A tryptophan in a loop near the N-terminus marked the binding site on the target, a HEAT repeat domain-containing protein from a Betaproteobacteria bacterium. In the starting nanobody, CDR3 ran along this loop and the strand before it, while CDR1, CDR2 and the framework met the neighboring helices.

Target sequence: MESEETLRWPTNLDRPAIEQRIAQARAIAEKNGWQELVPLLSGLEGKPAAEIAKKVMAALDWLQTQPEQRQFALQLQMVALNLKNLKK

Starting nanobody: QVQLVESGGGLVQAGGSLRLSCAASGFTLSDNDVWWYRQAPGKEREWVAAIMGGDGSTWYADSVKGRFTISRDNAKNTVYLQMNSLKPEDTAVYYCNVLVPVNEGIVKQYWGQGTQVTVSA

Here is the predicted structure of the unmutated complex.
């Protein structure tokens, strides 16, 4: 395992771009029938970044039980990183 | 040169406690998100705790919530994972992981070499 990797993630998304990525993730969850995930990703537009982060982290926790969804989990991890940058 | 060195692993009986350390050199930990991951034999790597750069917000996986505490000592440039009420299912190699934004569209991810935690029944 390499001790260093380079990830091609946006690091400066604004609030509307973050909300769009969450909406895209919610649509994927709806299409796949992931009843546990859809509520966590719903109703987040305009909410405080800290509230959104709490929901995204809960979604990431649930996704750890779904090993074939690794790429989807990485998208949410990128969202969490960008939410932190908004708070700065 | 960025380095992460985990320490503090070992053999402990169920119900016991251990404190893991992740010492960083080559960058400032307090500015960056630090994640603890673990990988048990035959399982995929999973995150268990995170401390965010800046405000130090902490997050835990449900499987460890209430038992594990992540913390940061900025003077020592070190992050800790206090593990209490250990269970055999906590047996794994524990890794620290840092995500460092380096410019637009680029994040560098660094891993330590890992430290073994073994919890006997």

All structures were computed, and every reported effect rests on a predicted interface rather than a measurement. Residues are numbered sequentially along each chain, without an antibody numbering scheme. Every substitution was made in the nanobody and compared with the baseline, the best design at that point.

Round 1 tested Asp31Leu in CDR1, where the aspartate only grazed target Lys84. The substitution was predicted to impair binding severely. The variant could not be placed reliably on the target. Losing a negative charge near the lysine may have mattered, but so faint a contact hardly explains the size of the effect.

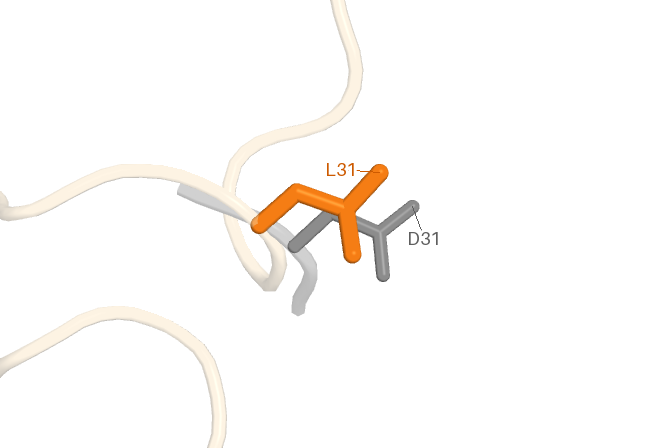
Asp31Leu, with the old side chain gray and the new one orange; target residues, blue in the close-ups, are too distant to appear here. In every panel, a dashed line is a polar contact in that particular model; only those that persist from model to model count as bonds in the text.

Round 2 combined Asp33Gly in CDR1 with Tyr110Lys in CDR3. Asp33 had formed a salt bridge with target Lys84, and Tyr110 had rested against target Glu4. In the prediction, the variant performed far worse than the baseline. No dependable binding mode emerged. Loss of the salt bridge was a plausible cause, although the two substitutions could not be separated.

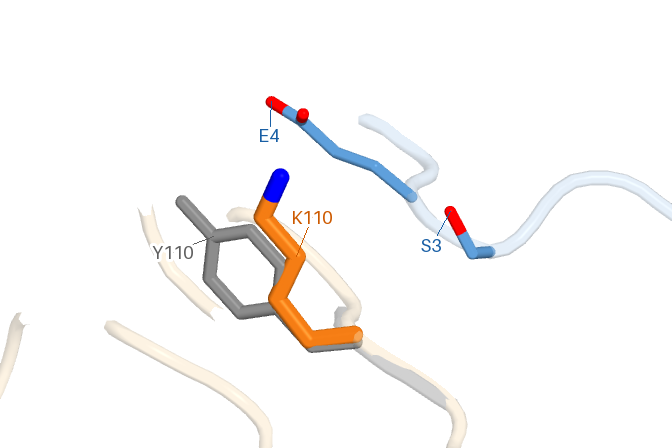
Tyr110Lys, overlaid on the earlier design's pose, beside target Ser3 and Glu4.

Round 3 paired Asp55Glu in CDR2 with Glu104Asp in CDR3. Asp55 had made a salt bridge with target Lys87, and Glu104 had lain against target Asn12. The prediction marked the pair as probably a better binder, and it became the baseline. Glu55 held no lasting contact, whereas Asp104 hydrogen-bonded to target Asn12 and binder Gln109 settled against target Glu5. The shorter acid at 104 may have suited the asparagine's amide, but neither substitution could be credited alone.

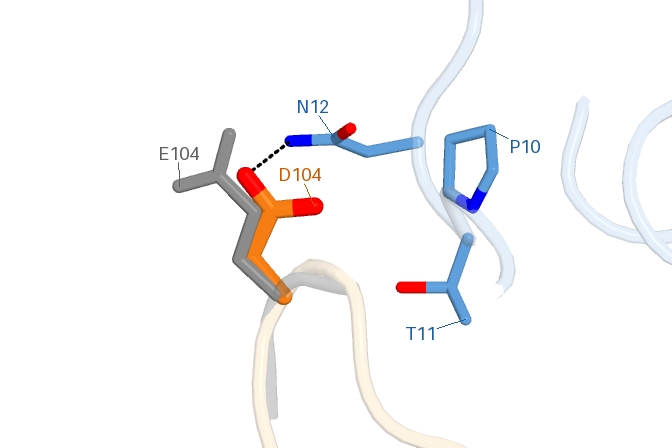
Glu104Asp near target Pro10, Thr11 and Asn12.

Round 4 introduced Trp35Leu in CDR1, where the indole lay against Met57 and Gln77 on the target's helices. This produced a large loss in predicted binding. The complex was left without a reliable arrangement. Leucine is hydrophobic too, so the ring's breadth was probably what this surface required.

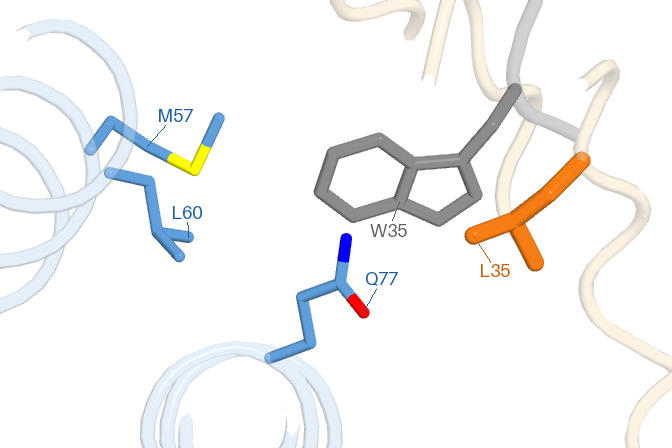
Trp35Leu with target Met57, Leu60 and Gln77.

Round 5 made two CDR3 substitutions, Leu99Met/Gln109His. Leu99 had touched target Trp9, Gln77 and Leu81. Gln109 had contacted target Glu5 and Leu7, hydrogen-bonding to Glu5 through both backbone and side chain. As modeled, the pair appeared to impair binding. Met99 retained only Trp9, His109 lost the side-chain bond, and binder Ile106 and Lys108 lost contacts with target Thr6. The pairing of CDR3 with the target strand may have loosened, through either substitution or both.

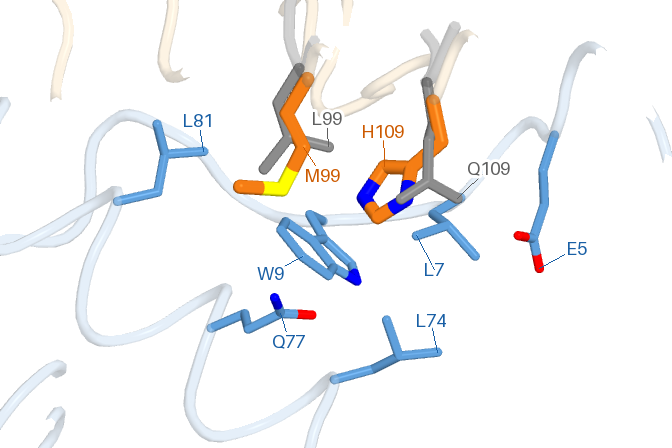
Leu99Met/Gln109His among target Glu5, Leu7, Trp9, Leu74, Gln77 and Leu81.

Round 6 tested Leu99Arg, replacing the leucine that sat against target Trp9, Gln77 and Leu81. The variant was predicted to perform far worse than the baseline. Its position on the target was uncertain. The broad, charged guanidinium group may have been hard to accommodate among these mostly nonpolar neighbors.

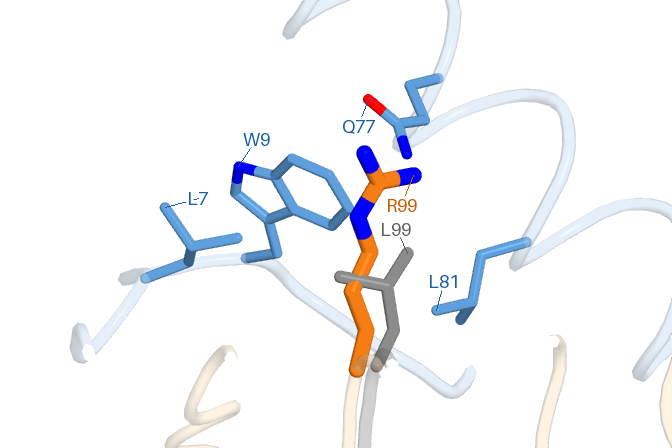
Leu99Arg, overlaid on the earlier design's pose, with target Leu7, Trp9, Gln77 and Leu81.

Round 7 examined Gly105Glu in CDR3, where the glycine shared a backbone hydrogen bond with target Trp9. The variant was computed to be a probable improvement and was carried forward. That bond persisted, and binder Asn103 and Asp104 gained backbone hydrogen bonds with target Thr11, although binder Lys108 lost its bond to target Thr6. The glutamate side chain made no contact itself, so replacing a flexible glycine may have steadied the loop in a useful shape.

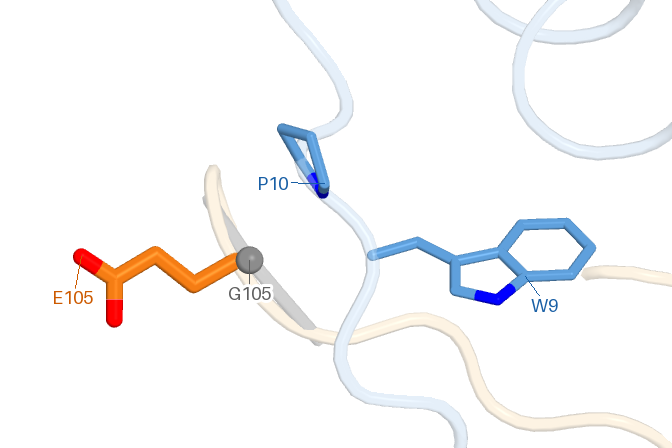
Gly105Glu beside target Trp9 and Pro10.

Round 8 introduced Trp59Val in CDR2, where the tryptophan covered Ala53, Lys54 and Met57 of a target helix. Predicted binding fell sharply. No trustworthy complex was obtained, probably because a small branched side chain could not span the same stretch of helix.

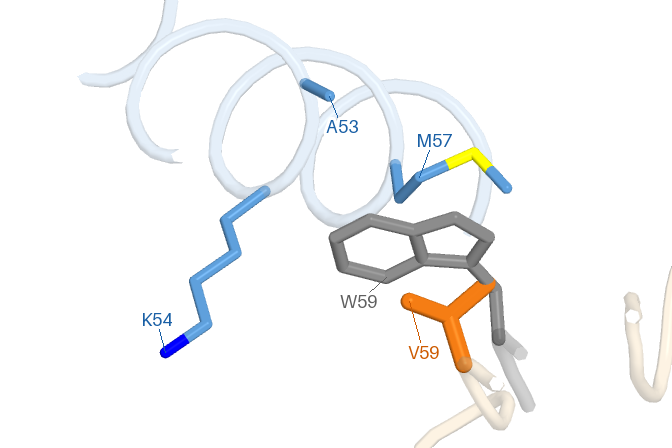
Trp59Val facing target Ala53, Lys54 and Met57.

Round 9 combined Leu99Val/Glu105Asp. Leu99 had contacted target Trp9 and Leu81, and Glu105 had bonded to Trp9 through the backbone. In the model, binding appeared essentially unaffected, and the baseline stayed. Both contacts with Trp9 survived, while that with Leu81 lapsed, as did those of binder Asp104, Ile106 and Gln109 with target Asn12, Thr6 and Glu5, respectively. Keeping hold of Trp9 may have mattered more than these losses.

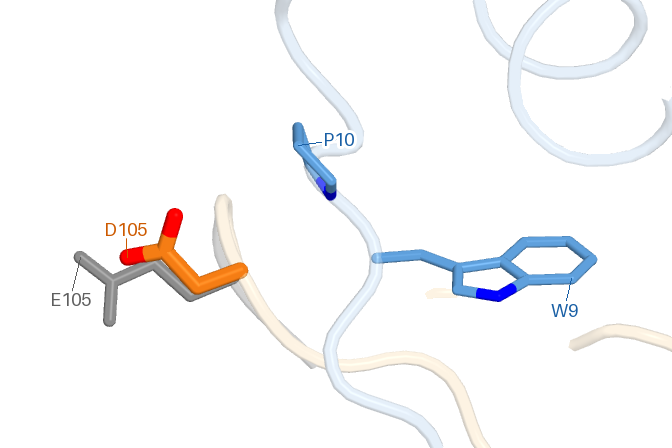
Glu105Asp beside target Trp9 and Pro10.

Round 10 tested Tyr110Phe in CDR3, whose ring rested on target Glu4. The variant's predicted performance was on par with the baseline, and it was not adopted. Phenylalanine made the same contact, suggesting that the hydroxyl contributed little.

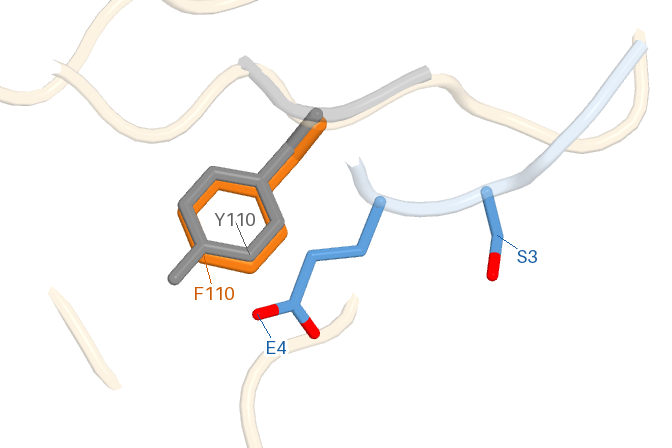
Tyr110Phe next to target Ser3 and Glu4.

Round 11 examined Asp33Asn at the CDR1 salt bridge to target Lys84. The prediction indicated a probably weaker binder. Asn33 only brushed target Ala80, Leu81 and Lys84. Among other shifts, binder Met52 lost contact with Lys84 and binder Trp35 with target Gln77, while binder Asp31 gained a backbone hydrogen bond with Lys84. Since asparagine nearly matches aspartate in shape, the missing charge was the likely cause.

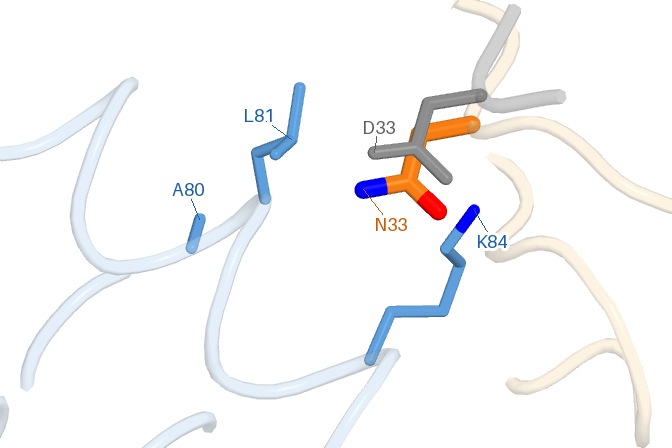
Asp33Asn with target Ala80, Leu81 and Lys84.

Round 12 introduced Asp33Val, again replacing the partner of target Lys84. It produced a large loss in expected binding. Val33 had no persistent contact, binder Met52 left Lys84, and binder Val107 lost its packing against target Leu7 and Trp9. Valine offers neither charge nor side-chain hydrogen bonding, which may explain why it cost more than asparagine.

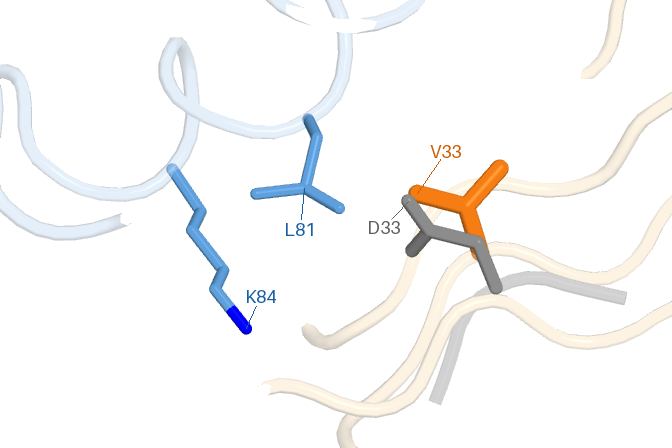
Asp33Val near target Leu81 and Lys84.

Round 13 tested Leu99Lys at the CDR3 contact with target Trp9 and Leu81. Modeled binding appeared unchanged, and the leucine was retained. Lys99 touched Trp9 but not Leu81, and framework Trp111 reached target Met1. Lysine's slender chain could presumably lie along the indole, so positive charge alone did not account for the arginine result.

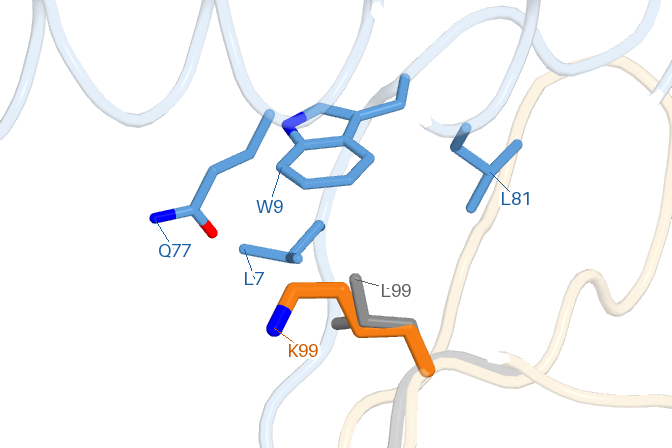
Leu99Lys among target Leu7, Trp9, Gln77 and Leu81.

Round 14 paired Trp35Gln in CDR1 with Gly53Asp in CDR2. Trp35 had lain against target Met57 and Gln77, and Gly53 had been just within reach of target Lys84. The variant fared far worse than the baseline in the prediction. It found no well-defined position on the target. Removal of the indole was a likely cause, though the pair left the part played by Asp53 unresolved.

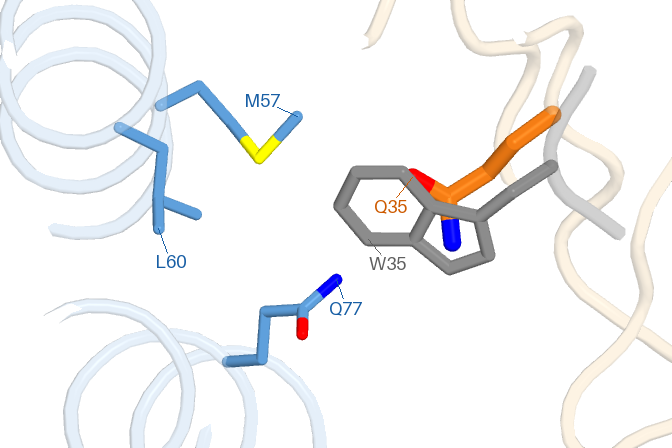
Trp35Gln with target Met57, Leu60 and Gln77.

Round 15 examined Gln109Ser in CDR3. The glutamine had touched target Glu5 and Leu7, with backbone and side-chain hydrogen bonds to Glu5. The variant was predicted to be a likely stronger binder and became the baseline. Serine kept everything except the side-chain bond, and binder Lys108 regained its bond to target Thr6. Further away, binder Trp35 reached target Leu60, and framework Glu44 bonded to the backbone of target Glu68. A small side chain may have let the paired strands seat more comfortably.

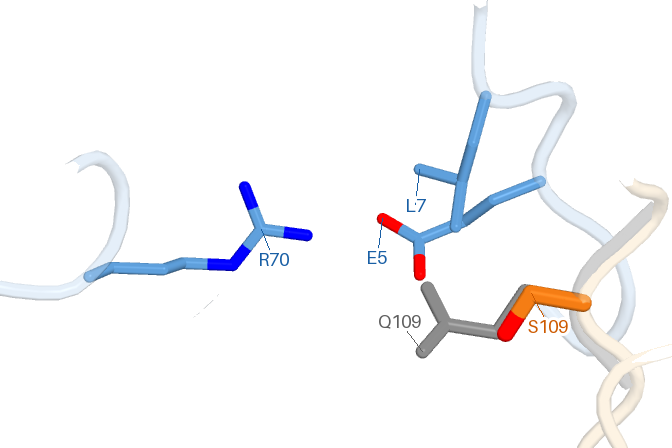
Gln109Ser near target Glu5, Leu7 and Arg70.

Round 16 introduced Leu99Gln, replacing the leucine against target Trp9 and Leu81. It produced no net change in predicted binding and was set aside. Gln99 kept Trp9 and exchanged Leu81 for a hydrogen bond to target Gln77, while binder Gln113 touched target Glu2. The polar gain may have offset the hydrophobic loss.

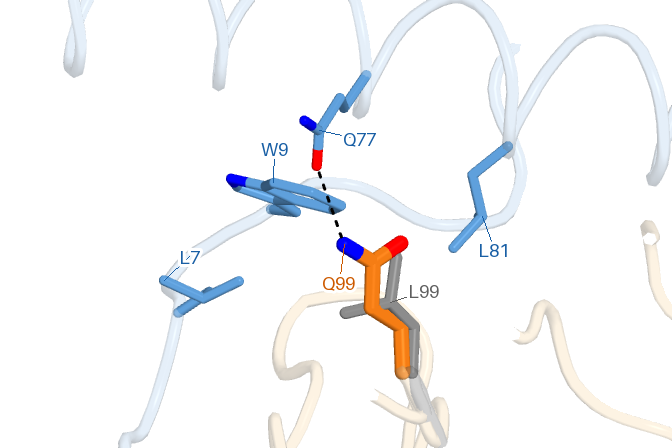
Leu99Gln among target Leu7, Trp9, Gln77 and Leu81.

Round 17 applied Leu99Val/Glu105Asp to the baseline now carrying Ser109. Leu99 had again touched target Trp9 and Leu81, and the Glu105 backbone had bonded to Trp9. Modeled binding appeared unaffected, and the baseline stood. The Trp9 contacts held and framework Glu44 touched target Pro67, while contacts with target Leu81, Thr6 and Glu5 thinned or vanished. A backbone role at 105 would explain why either acid served.

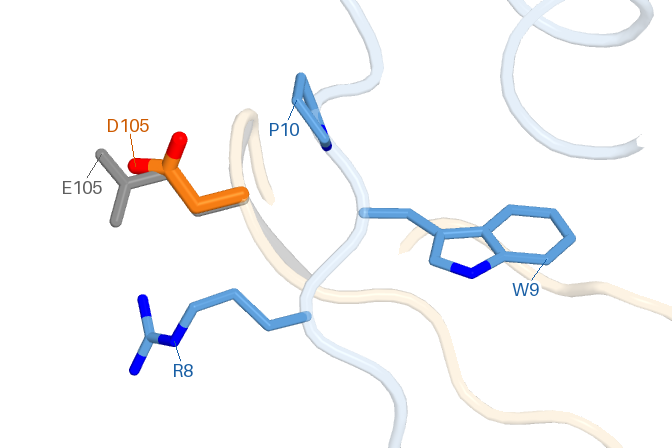
Glu105Asp beside target Arg8, Trp9 and Pro10.

Round 18 tested Trp35Gln alone, at a tryptophan now contacting target Met57, Leu60 and Gln77. Predicted performance was far below the baseline. The binding mode was again undefined, showing that this substitution was sufficient without Gly53Asp. Like leucine, glutamine was probably too small to replace the ring.

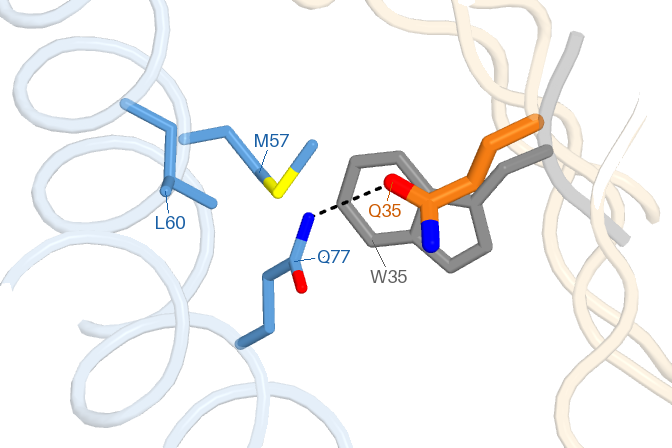
Trp35Gln facing target Met57, Leu60 and Gln77.

Round 19 examined Asp104Arg in CDR3. The aspartate had made backbone hydrogen bonds with target Thr11 and had both touched and hydrogen-bonded to target Asn12. The prediction indicated a probably neutral change, and Asp104 was kept. Arginine lost only the hydrogen bond to Asn12. Tolerance of a charge reversal suggested that the backbone now did most of the work here.

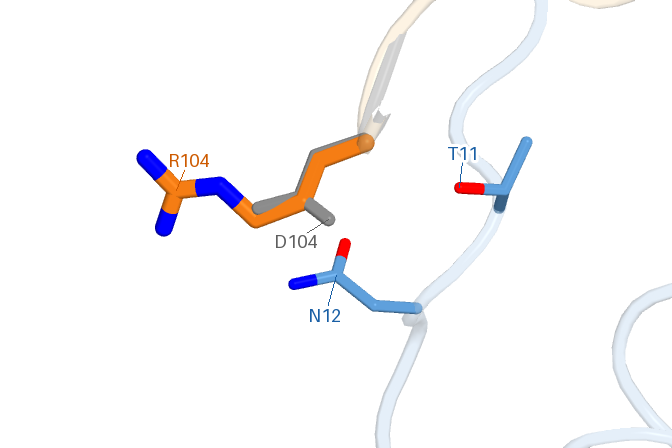
Asp104Arg with target Thr11 and Asn12.

The best design overall carried Asp55Glu/Glu104Asp/Gly105Glu/Gln109Ser. It was predicted to bind far better than the starting nanobody, with a confidently modeled interface.

Final nanobody: QVQLVESGGGLVQAGGSLRLSCAASGFTLSDNDVWWYRQAPGKEREWVAAIMGGEGSTWYADSVKGRFTISRDNAKNTVYLQMNSLKPEDTAVYYCNVLVPVNDEIVKSYWGQGTQVTVSA

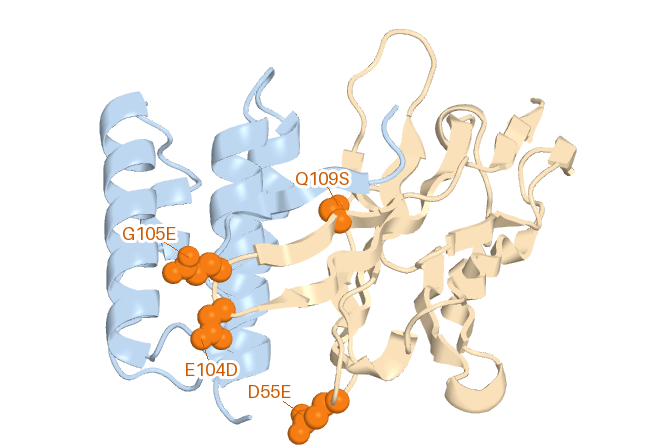
The final complex, with the target pale blue, the binder pale orange and side chains differing from the start as orange spheres.

On the target's helices, the predictions favored large aromatic side chains, with binder Trp35 against target Met57, Leu60 and Gln77, and binder Trp59 over target Ala53, Lys54 and Met57. They also favored aspartate at binder position 33, opposite target Lys84, and at 31 nearby. Framework Tyr37 and Trp47 contacted the helices as well but were never varied.

Along the target's N-terminal segment, from Ser3 to Thr11, the predictions favored backbone pairing with CDR3, helped by glutamate in place of glycine at binder position 105 and a small serine at 109. Binder position 99 accepted several side chains that kept contact with target Trp9, position 104 took either charge, and position 110 took tyrosine or phenylalanine. The changes to avoid, by these predictions, were smaller side chains at 35 or 59, an uncharged residue at 33, leucine at 31 and arginine at 99.